Editing a minibinder against dynein light chain 4

The target is axonemal dynein light chain 4 from Nematocida.

Target sequence: MADPGTADELQDKKIEVLIKDVPEDVQTEVADICMAAPNIGDYRKYSKLIRDTLDSKFGKGWNVIMGESFAGSCSVAKNGILQIRITGTLILVFKSCSIIKESTK

Starting binder: SSIKEEIKKIFEPYGLTVEDKEDALYLSKGDKPVAIIFLDEDGKLHIEVYRKNGTKLYVDGPISEENFEMVAKAVEEFLEEQ

This is the structural model for those sequences.
């Protein structure tokens, strides 16, 4: 096997849970995606991946918000919220109660 | 009514100009860019909100009132920081 420290360094990531008000299965899925990500700082990729995965596994309507800092925390989350920090990235996840449109055509 | 018209209706009360370019909506206040909204083939939203340090906040979710309220709040906080 390979040398070194690169894969092991990625496995040394630590997730800090700031707010947890979602089912454990949801939290575990988000954590698994974050721990497997080689570069969680690719926010466009991972916000979409997390949203799509949660929609697929736990029903539609999931919102994912990612960035290095943001002030909005949870004022509009009505069905529960997960907020975590990993390697300087904040991730906010919640499920919408009402959907204006699922598909446009 | 198109989804772009619904998005304009939601964000214009926050004092934002909404400009429709090449399948993306550009939100601004005066000459300051504030946000970019994309629609994918499945009708799901991708929103990028500018932050004062040159980074962006990335939002992926359905077309929903809760999602738009969260984004609008983040935009208001960004504008107040200016």

Every structure and outcome here is a computed prediction, and none was measured.

1. The first candidate changes Thr55 to Glu, Tyr58 to Glu and Asp60 to Ser in the binder's fifth strand. Thr55 grazes target Glu68, Tyr58 rests on target Tyr43 and Arg44, and Asp60 forms a salt bridge with target Arg51. Affinity is estimated to be higher than at the start, so this becomes the working design. Glu55 hydrogen-bonds to target Ser69, Ser60 hydrogen-bonds to target Arg51, and backbone pairing with target Val64 and Met66 persists. Glu58 may suit the positive target Arg44, but no edit can be credited alone.

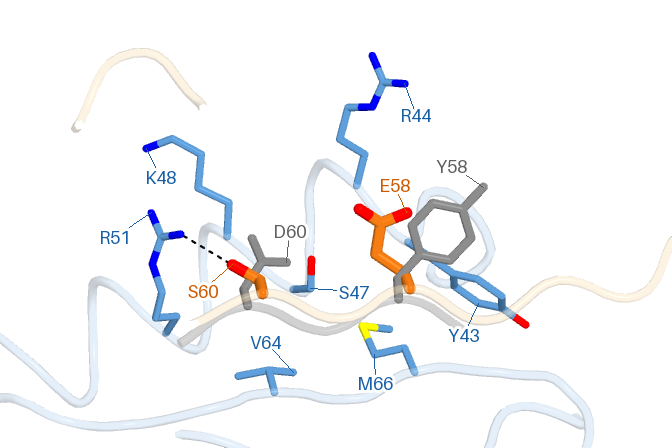
Asp60 to Ser and Tyr58 to Glu near target Tyr43, Arg44 and Arg51, with old side chains gray, new ones orange and target residues blue. In every panel, a dashed line is a polar contact in that particular model; the text goes by what most predictions agree on, which may be fewer bonds.

2. Next is Ser60 to Gln, replacing a serine that touches target Ser47 and Arg51. With this edit, predicted binding weakens sharply, and Ser60 stays. Gln60 adds hydrogen bonds to target Ser47 and the backbone of target Arg44, so the contacts do not explain the loss. Perhaps a long side chain crowds the space beside this helix.

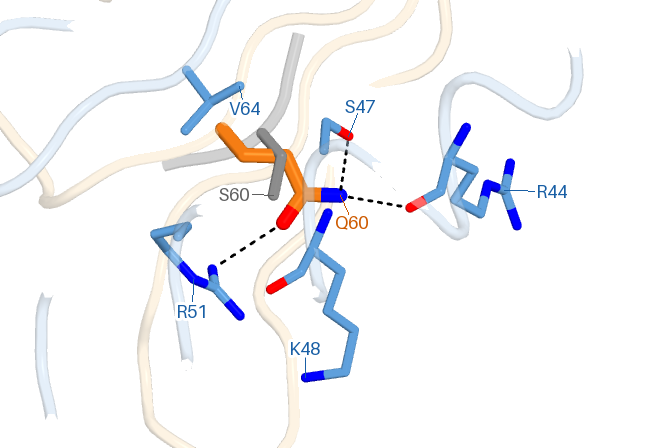
Ser60 to Gln beside target Arg44, Ser47, Lys48 and Arg51.

3. The binder is changed by Lys56 to Glu and Glu58 to Leu, both at strand positions touching target Tyr43. What follows for modelled binding is impairment, and neither edit is kept. Glu56 only brushes the target, while Leu58 retains the old contacts. Losing packing at 56 or negative charge near target Arg44 could be responsible.

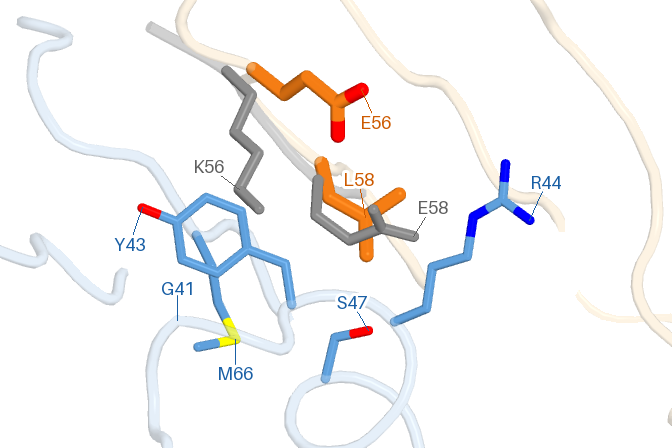
Glu58 to Leu and Lys56 to Glu near target Tyr43, Arg44 and Met66.

4. This candidate pairs Leu57 to Ile with Glu58 to Arg. Leu57 lies against target Ile65 and Phe70, and Glu58 against target Tyr43 and Arg44. The model reports severely impaired binding, and the working design stands. No reliable bound arrangement emerges. Arginine might repel target Arg44, or isoleucine's earlier branch might fit the hydrophobic patch poorly.

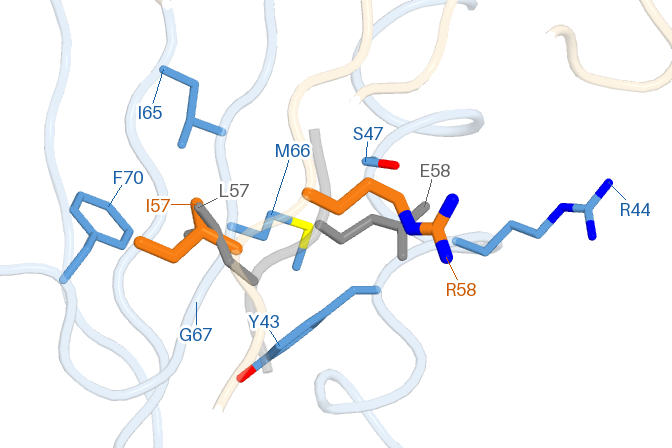
Glu58 to Arg and Leu57 to Ile with target Tyr43, Arg44, Ile65 and Phe70.

5. We try Asn67 to Leu in the binder's second helix, where the asparagine hydrogen-bonds to target Asn63. Binding rises, per the model, and Leu67 joins the working design. Leucine only skims target Asn63 and Ser96, but binder Ser64 gains a hydrogen bond to target Ser96, and binder Ile63 regains backbone pairing with target Ile100. The benefit may be indirect, since leucine favors a helix more than asparagine does.

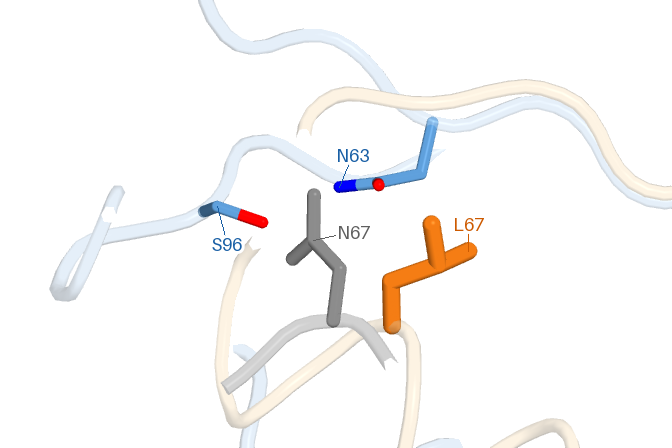
Asn67 to Leu near target Asn63 and Ser96.

6. The edit is Glu66 to Met. This helix glutamate touches target Val76, Phe94 and Ser96 and hydrogen-bonds to the backbone of target Cys97 and Ser98. The variant's estimated affinity is far below the working design's, so Glu66 remains. Met66 retains only the Ser96 contact, and the preceding binder loop loses contacts with target Ile99 to Lys101. Methionine probably cannot replace a carboxylate that holds the target's backbone.

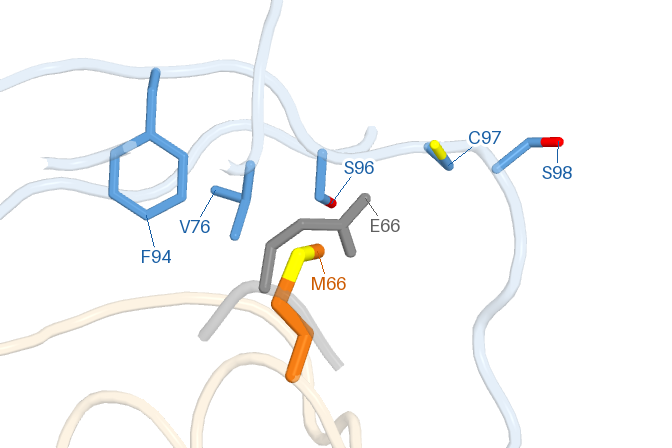
Glu66 to Met among target Phe94, Ser96, Cys97 and Ser98.

7. Asp40 to Tyr alters a third-strand residue that scarcely reaches target Lys48. With this edit, predicted binding holds steady, and the working design is unchanged. Tyr40 makes only glancing contact with target Arg44, suggesting that the position is peripheral.

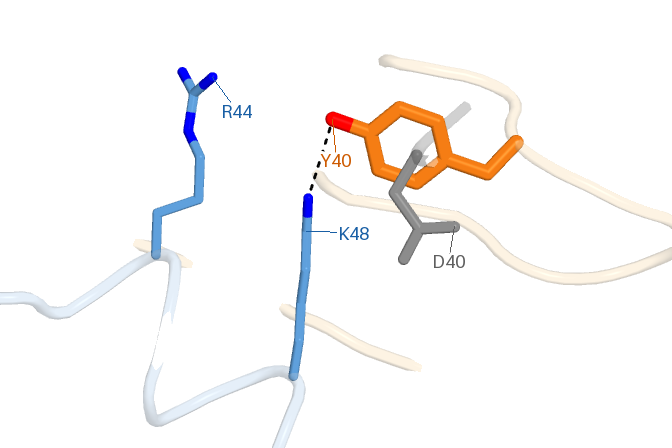
Asp40 to Tyr near target Arg44 and Lys48.

8. The binder receives Asp42 to Ile in a loop and Glu48 to Arg in its fourth strand. The original residues form salt bridges with target Lys48 and Arg44, respectively. The computed result is a large impairment, and both edits are dropped. The model cannot place this binder with confidence. Removing acids and adding an arginine opposite a positively charged helix is a plausible cause.

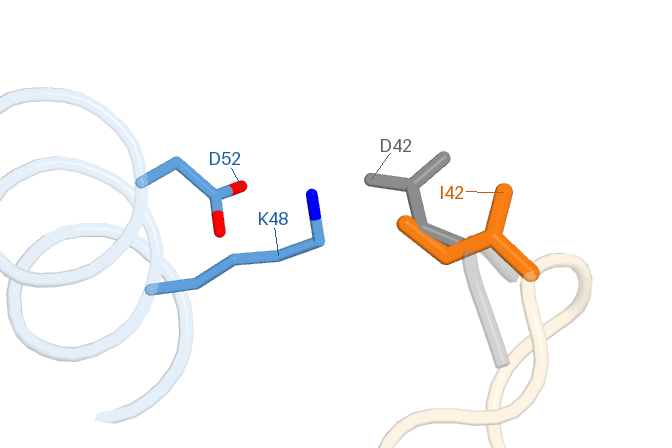
Asp42 to Ile near target Lys48 and Asp52.

9. Lys44 to Tyr and His46 to Glu both fall in the fourth strand. Lys44 forms salt bridges with target Asp52 and Asp55 but sits near the like-charged target Arg51, while His46 touches target Arg44. Model output shows improved binding, and both edits enter the working design. Tyr44 lies against target Arg51 and Ser103 and hydrogen-bonds to target Asp55. Glu46 forms a salt bridge with target Arg51. Together they appear to replace repulsion at that arginine with attraction.

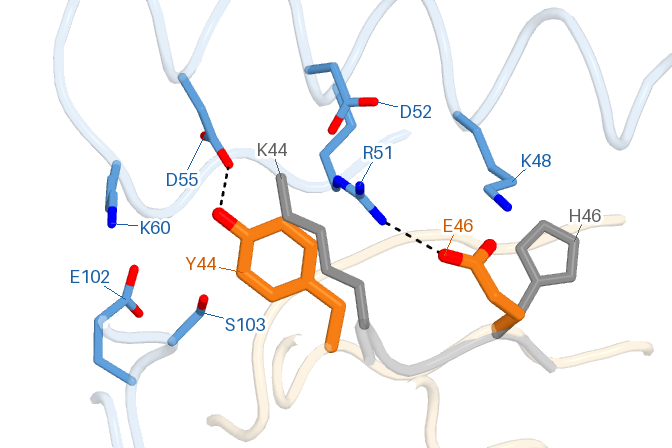
Lys44 to Tyr and His46 to Glu around target Lys48, Arg51, Asp55 and Ser103.

10. We try Glu66 to Ile, at the residue hydrogen-bonded to the backbone of target Cys97 and Ser98. Binding drops steeply, per the model, and Glu66 is retained. Ile66 touches target Phe94 but makes neither bond, and the binder loop loses contacts with target Ile99 and Ile100. As with methionine, hydrophobic contact seems a poor substitute for hydrogen-bond acceptors.

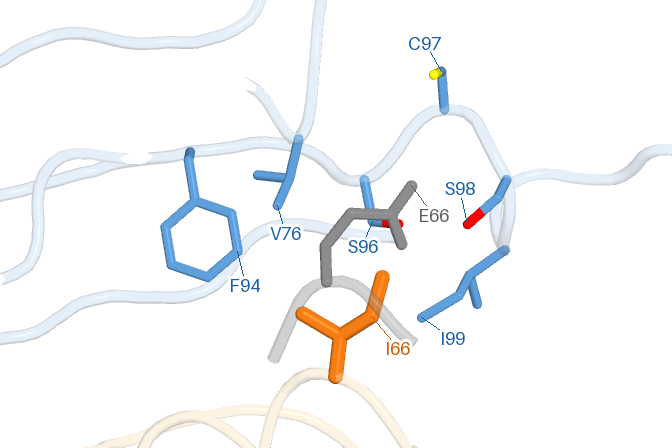
Glu66 to Ile among target Phe94, Cys97, Ser98 and Ile99.

11. This candidate combines Glu58 to Asn with Leu67 to Gln. Glu58 rests on target Tyr43 and Arg44, while Leu67 grazes target Asn63 and Ser96. Affinity is estimated to be much lower than the working design's, and the pair is discarded. Asn58 adds a hydrogen bond to target Ser47, and Gln67 hardly engages the target. Binder Glu48 loses its salt bridge to target Arg44, and binder Ile63 releases target Ile100. Either the lost charge or the lost leucine may matter.

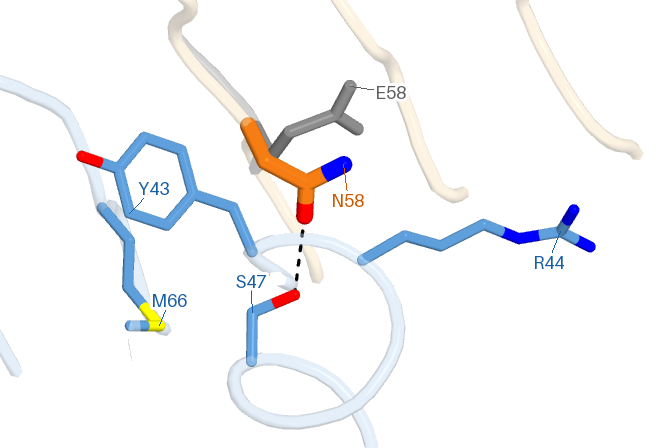
Glu58 to Asn beside target Tyr43, Arg44 and Ser47.

12. The edits are Ser64 to Thr, Ala74 to Ile and Val75 to Ile. Ser64, in the loop, hydrogen-bonds to target Ser96 and touches target Ile99, while the two helix residues make no lasting contact. With these edits, predicted binding weakens, and none is kept. Thr64 preserves the hydrogen bond, Ile74 brushes target Ile65 and Phe70, and Ile75 stays clear. The loop loses contacts with target Ile99 and Ile100, perhaps displaced by added bulk.

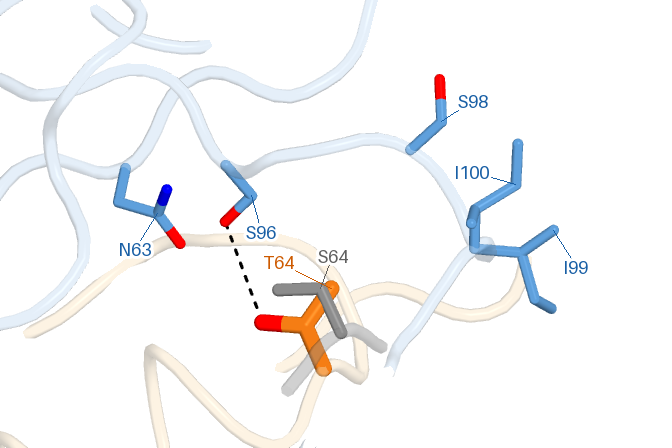
Ser64 to Thr near target Ser96, Ile99 and Ile100.

13. The binder is changed by Met70 to Val, at a helix position touching target Ile65, Ser73, Val76 and Phe94. The prediction is no net effect on binding, and Met70 stays. Valine still reaches target Ile65 and Phe94, which may be the contacts that matter most here.

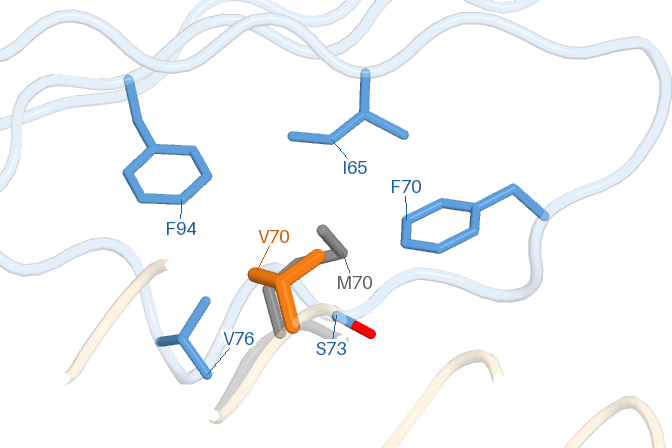
Met70 to Val among target Ile65, Ser73, Val76 and Phe94.

14. Glu77 to Arg replaces a helix residue that hydrogen-bonds to the backbone of target Ala71 and Gly72. The model reports essentially unaltered binding, and the edit is not adopted. Arg77 finds no stable partner, so the glutamate's bonds seem to contribute little.

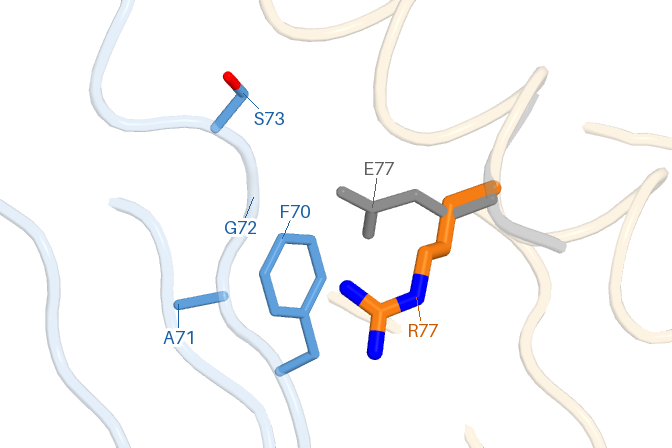
Glu77 to Arg near target Ala71 and Gly72.

15. We try Ser64 to Thr, Ala74 to Ile and Glu81 to Ser. Of the old residues, only Ser64 steadily contacts the target, at Ser96 and Ile99. Binding drops, per the model, and the working design stands. Thr64 touches target Ser96 and Ile100, Ile74 meets target Ile65, and Ser81 stays clear. Binder Pro62 and Ile63 again release target Ile99 and Ile100. This repeat of candidate 12 implicates Thr64 or Ile74 without separating them.

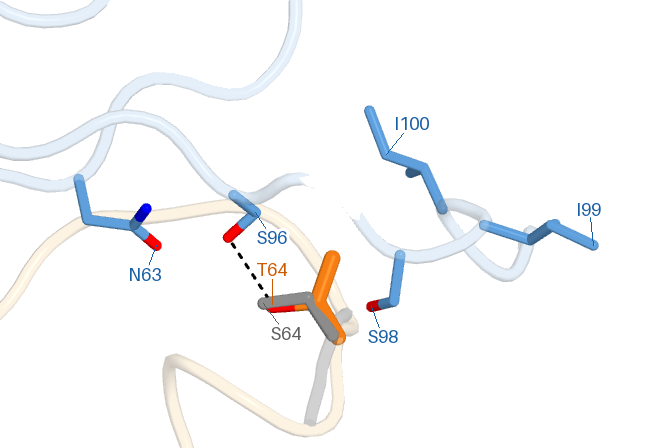
Ser64 to Thr beside target Ser96, Ser98, Ile99 and Ile100.

16. This candidate carries Tyr44 to Asn, Leu67 to Asn and Glu81 to Ser. Tyr44 contacts target Arg51, Asp55 and Ser103, Leu67 skims target Asn63 and Ser96, and Glu81 has no regular partner. Estimated affinity is far below the working design's, and the edits are discarded. Asn44 keeps only the Arg51 contact, Asn67 hydrogen-bonds to target Asn63 and Ser96, and Ser81 remains unengaged. Losing the ring and reversing the earlier leucine gain probably outweigh the new bonds.

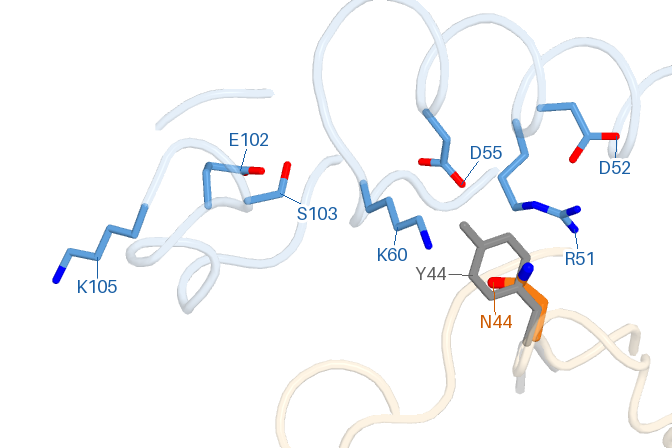
Tyr44 to Asn near target Arg51, Asp55 and Ser103.

The best design overall is candidate 9, with a confidently modelled interface and far better predicted binding than the start. It carries Lys44 to Tyr, His46 to Glu, Thr55 to Glu, Tyr58 to Glu, Asp60 to Ser and Asn67 to Leu.

Final binder: SSIKEEIKKIFEPYGLTVEDKEDALYLSKGDKPVAIIFLDEDGYLEIEVYRKNGEKLEVSGPISEELFEMVAKAVEEFLEEQ

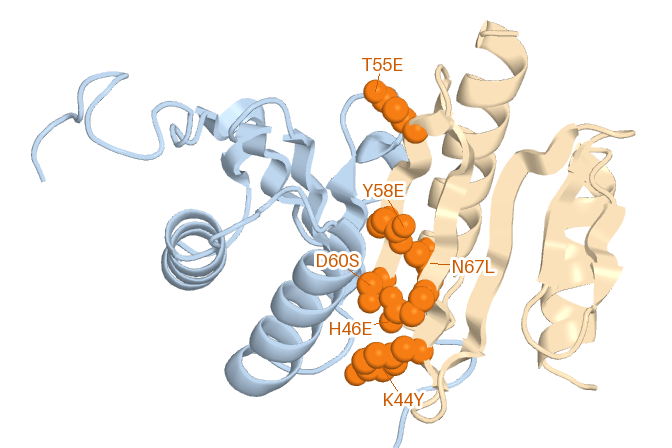
The whole final complex, with the target pale blue, the binder pale orange and side chains that differ from the start as orange spheres.

The predictions favor a binder whose residues 58 and 60 pair through their backbones with target Met66 and Val64, with Leu57 and a hydrophobic residue at 70 covering target Ile65. Opposite target Arg44, Lys48 and Arg51, they favor glutamates at binder 46, 48 and 58 and tyrosine at 44, though these were tested only in combinations.

Single edits give the clearest predicted preferences: a small serine over glutamine at 60, leucine over asparagine at 67, and glutamate at 66 to hold the backbone of target Cys97 and Ser98. Binder positions 40 and 77 tolerate the changes tried, and 70 accepts valine. The predictions argue against hydrophobic replacements at 66 and, less directly, against arginines facing the target's positive helix or added bulk at 64 and 74 together.